Scientist: The target is a thioredoxin-like fold domain-containing protein from Breznakiellaceae, possibly just one domain of it: MHSIEIYGYGDQEICSGCEGHCGDCAPGAKKATRLLVSEFESLISKTDFSGDVRFYEATEENLRRNEDVRKILTMADLAPAIVLDGKLLFLGGFSPEGLVEEVKKRI

The starting nanobody, numbered sequentially along its chain, is: QVQLQESGGGLVQPGGSLRLSCAASGSLFGFVLIGWYRQAPGKQRELVAAIILGDFLRYADSVKGRFTISRDNAKNTVYLQMNSLKPEDTAVYYCTAIDSDTDDQYWGQGTQVTVSS

Computed backbone of the complex, before any changes:
Amino acid sequence: MHSIEIYGYGDQEICSGCEGHCGDCAPGAKKATRLLVSEFESLISKTDFSGDVRFYEATEENLRRNEDVRKILTMADLAPAIVLDGKLLFLGGFSPEGLVEEVKKRI
Amino acid sequence: QVQLQESGGGLVQPGGSLRLSCAASGSLFGFVLIGWYRQAPGKQRELVAAIILGDFLRYADSVKGRFTISRDNAKNTVYLQMNSLKPEDTAVYYCTAIDSDTDDQYWGQGTQVTVSS
């Protein structure tokens, strides 16, 4: 039973093809974080993944769950943060397909 | 109170290399993030490379494949190896760290890197 927690700002547009590091985004490659999370949830539900996927809006209340994530998001301005079983997996933009691949490699 | 001291900047020709150092006054394990930002004249400060939570490496796309961040935990020092330098890498490079125990963020004084014929 695994845990995937995604912390970020749902309305923030991020690069969808960068797997945790974006310099320049192709025009039209940015999507709202909530959309990328929804696409990821859909894709991973079609796999043999066993666990929870939760999106946490980066509110003060939710960020109390993980102090390191709070500092990364609020002090370094690096969002979203994707945490797999308590360990940071991705930081910044991601492709939903790429994130599924990385999760499956780690479980 | 943590101090960060940068060194290694200078003037170099295109295609050349430089290695920046950032010596911290305390253990590198005391930081959520330690790394390098740069600021060119007339531009916003941008992330170059960082070590996050001791293991996660983040690079700007513009430097990926050319720059390598590394650390020497015994010396409390972070390095930025910069290869295949281009004129657009010209900037002041700042070391920064975010404390793991407090809400403090520390910055070095900056070191100038100039890539020019």

All structures are computed rather than measured, as is every verdict on whether a change strengthens, weakens or maintains binding.

What happens with I98→W and T102→H in the nanobody's CDR3?

Colleague: I98 rests against the target's helical residues K71, M75 and A76, and T102 makes a backbone hydrogen bond to K71. Predicted affinity decreases sharply, with no reliable binding pose. Tryptophan may be too bulky against the helix, though either replacement could be responsible.

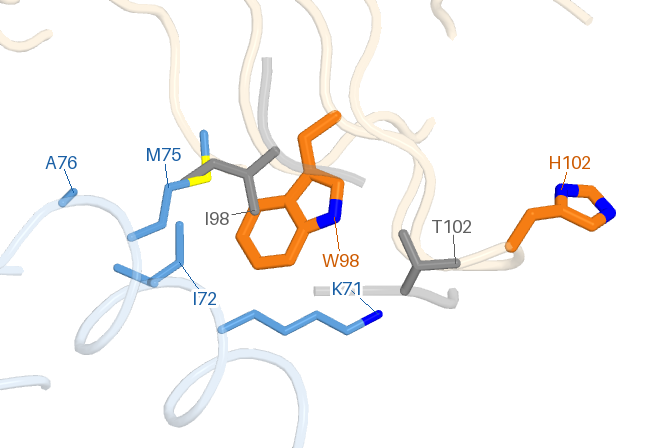
I98→W and T102→H near target K71, I72, M75 and A76, with old side chains gray, new ones orange and target residues blue. These views use one predicted model apiece and draw its polar contacts as dashes; some don't hold up in repeat predictions, and the text doesn't count them.

Scientist: What about I98→Y, D104→Y and Q105→Y?

Colleague: Unlike I98, the nanobody's D104 and Q105 only graze the target, at M75. This mutant is predicted to bind far more weakly, and its placement is uncertain. The added rings may crowd the helix.

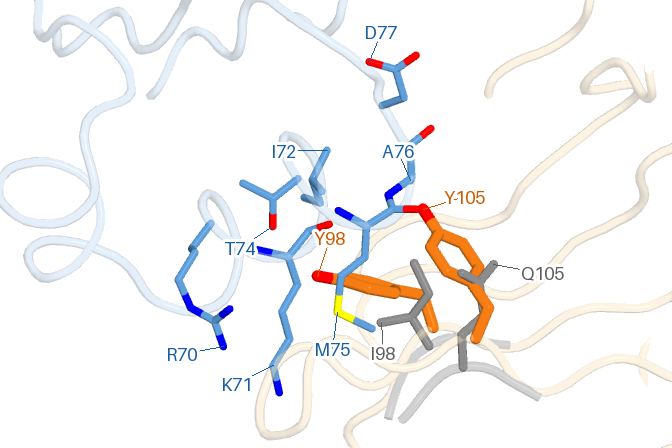
I98→Y and Q105→Y overlaid on the parent's pose, near target K71, M75 and A76.

Scientist: And S100→Y with T102→E?

Colleague: Both original CDR3 residues hydrogen-bond through the backbone to target K71. The predicted effect is strongly negative, and no dependable pose emerges. The new side chains might distort the loop that presents those bonds.

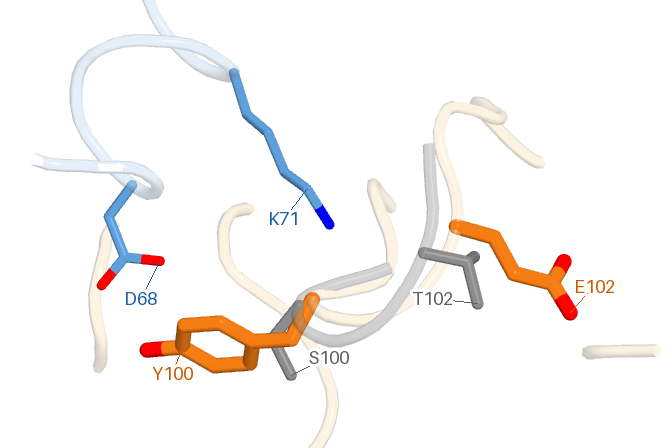
S100→Y and T102→E beside target D68 and K71.

Scientist: How does V32→I in CDR1 fare?

Colleague: V32 sits against target I72. The mutant comes out behind in the prediction. Isoleucine also reaches target D68 and K71, but the nanobody's I98 loses contact with K71, so the extra methyl group may disturb neighboring packing.

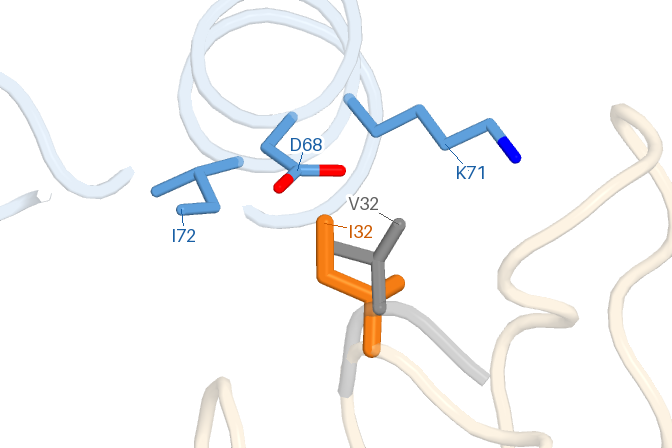
V32→I with target D68, K71 and I72.

Scientist: Suppose I98→Y comes with S100→Q and D104→G?

Colleague: In the parent sequence, I98 packs against the target helix, S100 bonds to K71 and D104 brushes M75. Predicted affinity decreases steeply, with no trustworthy pose. A ring at 98 is again a suspect, though glycine could also loosen the loop.

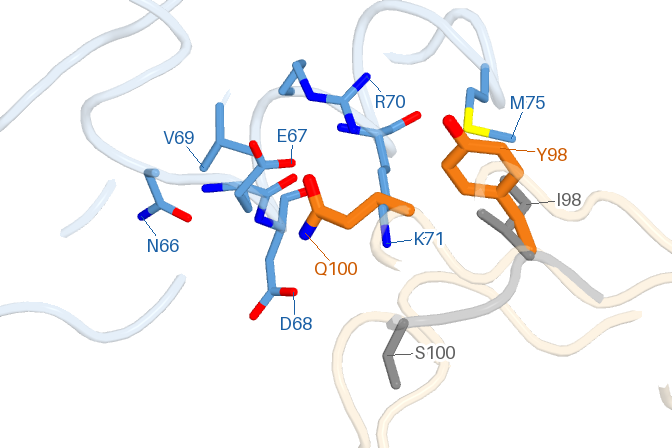
I98→Y and S100→Q overlaid on the parent's pose, near target D68, K71 and M75.

Scientist: What do D99→Y, S100→Y and D101→K do?

Colleague: D99 and S100 make backbone hydrogen bonds to target K71, which D101 hardly meets. The mutant falls far behind in the prediction and cannot be placed reliably. Losing both aspartates and adding a lysine may suit the positive K71 poorly, and the tyrosines could reshape the loop.

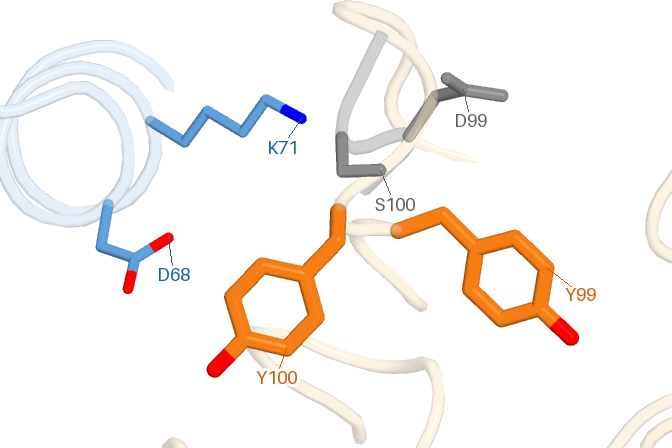
S100→Y and D99→Y beside target D68 and K71.

Scientist: And I98→K with S100→K?

Colleague: I98 supplies nonpolar contact with target K71, M75 and A76, while S100 bonds to K71. Binding is predicted to be much weaker, with no convincing pose. A charge at 98 plausibly suits that nonpolar patch badly, but this mutant cannot separate the lysines' effects.

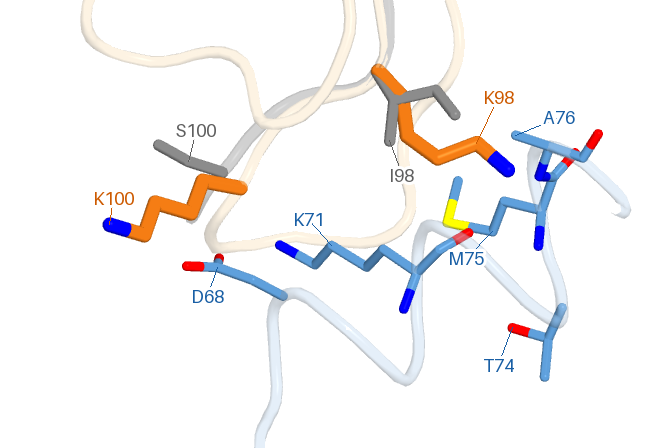
I98→K and S100→K overlaid on the parent's pose, near target D68, K71, M75 and A76.

Scientist: What about T102→Q and Q105→L?

Colleague: T102 has its backbone bond to target K71, and Q105 skims M75. The predicted effect is negative. Q102 loses that bond and only grazes K71, while L105 gains no real packing on M75. The missing bond is the likelier cause.

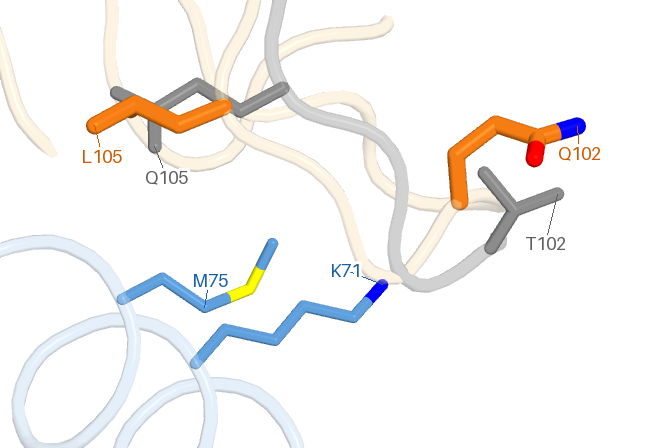
T102→Q and Q105→L with target K71 and M75.

Scientist: How about V32→L in CDR1 with F56→L in CDR2?

Colleague: V32 touches target I72, and F56 lies on the strand residues L88, F90 and L91. Predicted affinity decreases greatly, and the pose is unresolved. Leucine may cover the strand less well than a flat ring, and it may also crowd position 32.

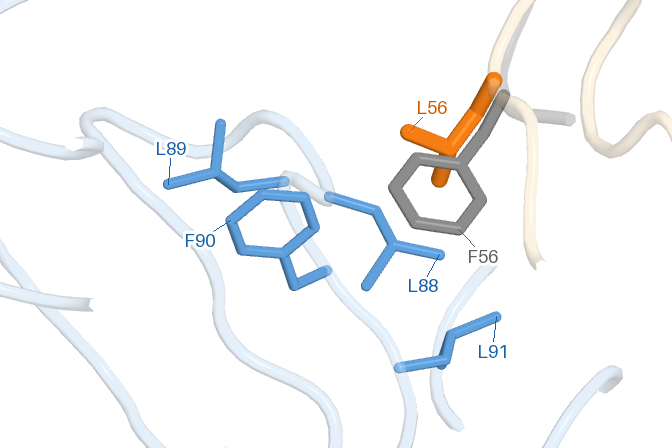
F56→L with target L88, L89, F90 and L91.

Scientist: What does G54→D do alone?

Colleague: G54, in CDR2, has no lasting contact with the target. Predicted affinity is essentially unchanged. The aspartate finds no partner either, which probably explains its neutrality, although the nanobody's V32 picks up target K71. The starting design remains the parent sequence.

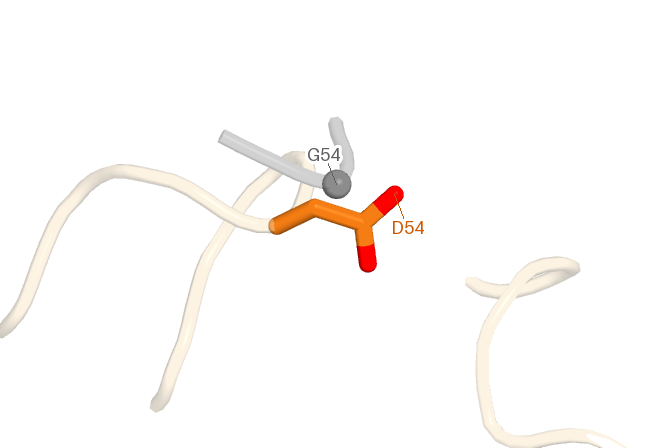
G54→D, with no target residue close enough to be drawn.

Scientist: And F56→Y with D101→E?

Colleague: F56 covers target L88, F90 and L91, and D101 is at the fringe of K71. This mutant is predicted to bind more tightly and becomes the parent sequence. Y56 keeps the ring's packing and adds a hydrogen bond to the backbone of L91, while E101 stays peripheral. That suggests tyrosine is the useful replacement, though it is not isolated.

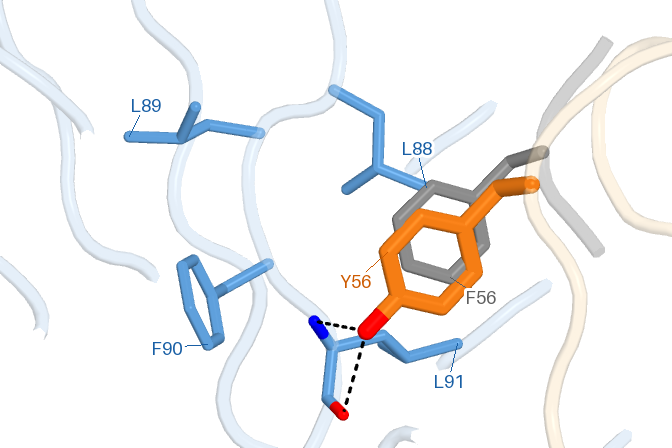
F56→Y against target L88, L89, F90 and L91.

Scientist: What comes of I52→V, Y56→F and T102→S?

Colleague: I52, in CDR2, contacts target I72, Y56 packs and bonds along the strand, and T102 bonds to K71. The mutant comes out behind in the prediction. V52 adds L91 and S102 keeps the K71 bond, but F56 now touches only L88 and L89. Both position 56 and the nanobody's R58 lose their bonds to L91's backbone, with R58 settling against target L78. A poorer hold on the strand may explain the decline.

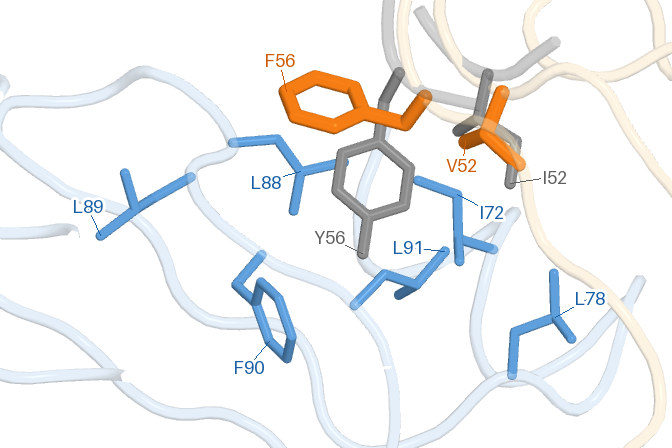
Y56→F and I52→V with target I72, L88, L89, F90 and L91.

Scientist: And Y56→L, S100→D and Q105→I?

Colleague: Y56 spans target L88, F90 and L91, S100 bonds to K71, and Q105 lightly touches M75. The predicted effect is strongly negative, and the pose shifts. D100 gains a salt bridge with K71 and I105 packs against M75, but L56 retains only L88. The nanobody's I98 also loses K71 and A76. Scattered gains apparently cannot offset the lost ring and altered seating.

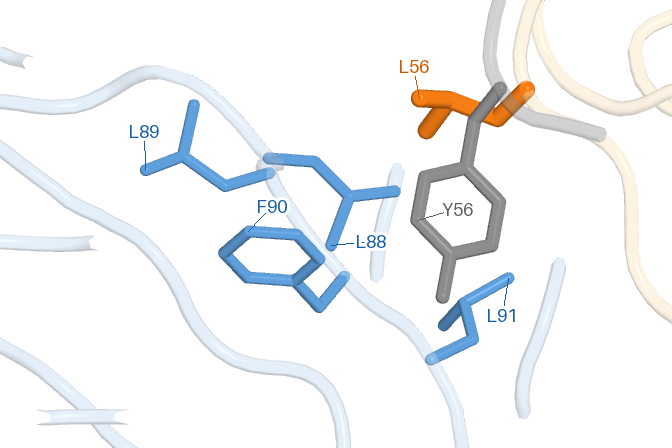
Y56→L with target L88, L89, F90 and L91.

Scientist: What does R58→W do?

Colleague: R58, in CDR2, hydrogen-bonds to the backbone of target L91. Predicted affinity increases, and this mutant becomes the parent sequence. Tryptophan packs against target L78 and L91. Covering those leucines seems worth more than the arginine's bond, even though the nanobody's Y37 also loses a bond to the backbone of target A76.

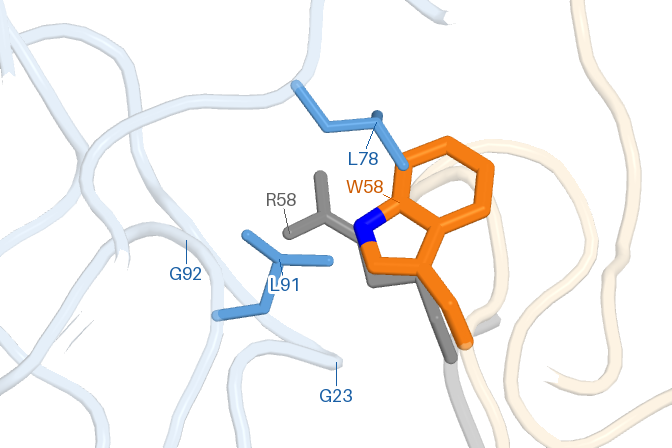
R58→W with target G23, L78, L91 and G92.

Scientist: How about L53→V with Y56→F?

Colleague: L53, in CDR2, touches target D68, I72 and L88, while Y56 now lies along L88 through L91 and bonds to L91's backbone. The prediction is about level, so the parent sequence stays. V53 loses I72, and the nanobody's V32 gains D68. F56 loses the hydrogen bond but keeps all the packing, suggesting that the ring matters more than its hydroxyl, at least with W58 present.

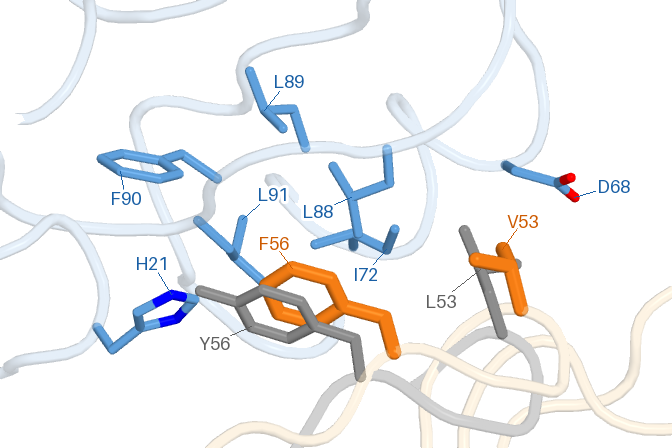
Y56→F and L53→V with target D68, I72 and L88 through L91.

Scientist: What about I52→V, S100→K and T102→S?

Colleague: I52 rests on target I72, while S100 and T102 make backbone bonds to K71. The mutant comes out ahead in the prediction and becomes the parent sequence. V52 touches I72, L88 and L91, although the nanobody's W58 loses L91. Both K71 bonds survive, and K100 adds a salt bridge with target D68. That bridge and the valine's packing may both help. Each replacement has also appeared in a mutant predicted to be weaker, so context seems to matter and none earns sole credit.

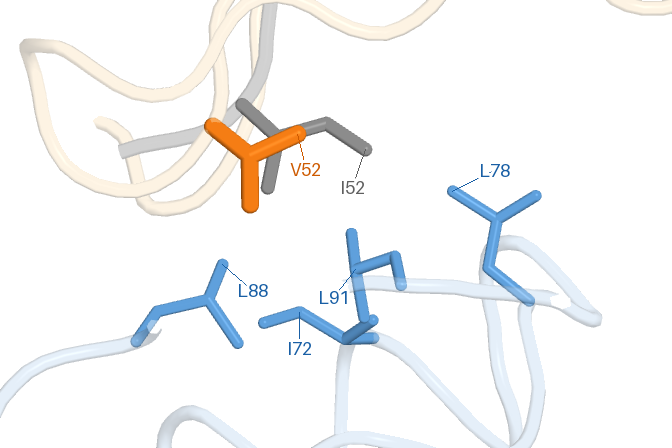
I52→V with target I72, L78, L88 and L91.

Scientist: And E101→L, S102→K and D103→Y?

Colleague: E101 grazes target K71, and S102 bonds to it. D103 forms a salt bridge with target R70, despite lying near the like-charged E67. The mutant is predicted to bind much more weakly, with no credible pose. Removing that bridge and making the loop more positive beside R70 and K71 could both contribute.

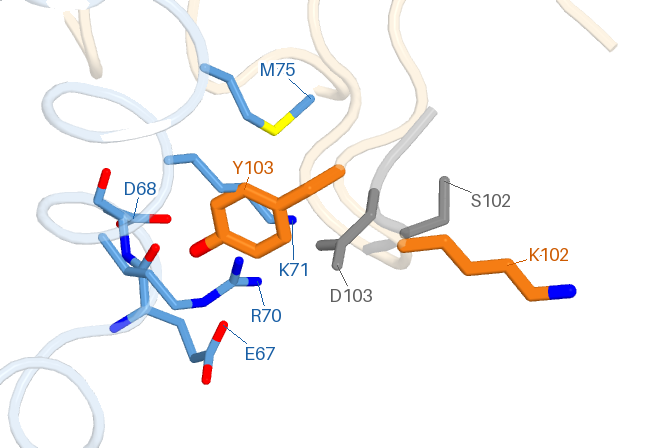
D103→Y and S102→K overlaid on the parent's pose, near target E67, R70 and K71.

Scientist: Which design is best overall?

Colleague: The one carrying I52→V, F56→Y, R58→W, S100→K, D101→E and T102→S. It is predicted to bind far more tightly than the starting nanobody, with a confidently modelled interface: QVQLQESGGGLVQPGGSLRLSCAASGSLFGFVLIGWYRQAPGKQRELVAAIVLGDYLWYADSVKGRFTISRDNAKNTVYLQMNSLKPEDTAVYYCTAIDKESDDQYWGQGTQVTVSS

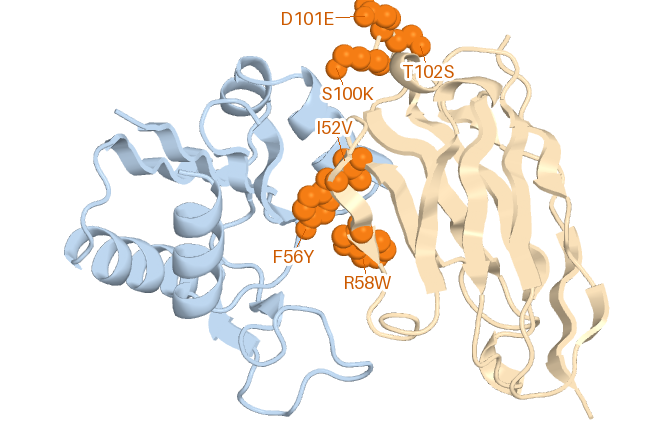
The final complex, with the target pale blue, the nanobody pale orange and side chains that differ from the start as orange spheres.

Scientist: So what does this target want from a binder?

Colleague: The predictions favor nonpolar cover for its strand and neighboring leucines. That means an aromatic ring at nanobody position 56, with tyrosine able to bond to L91's backbone, and tryptophan at 58 against L78. Compact aliphatic residues at 32, 52 and 53 fit around target I72 and L88, while the nanobody's D55 pairs with K87.

Along the target helix, they favor keeping I98 against K71 and M75, and a CDR3 whose backbone bonds to K71 at 99, 100 and 102, with serine or threonine at 102. The best design also matches charges, pairing its K100 with target D68 and its D103 with R70.

The predictions argue against enlarging V32 and, on evidence from combined replacements only, against leucine at 56, rings or lysine at 98, long or bulky side chains at 102, and loading CDR3 with aromatics.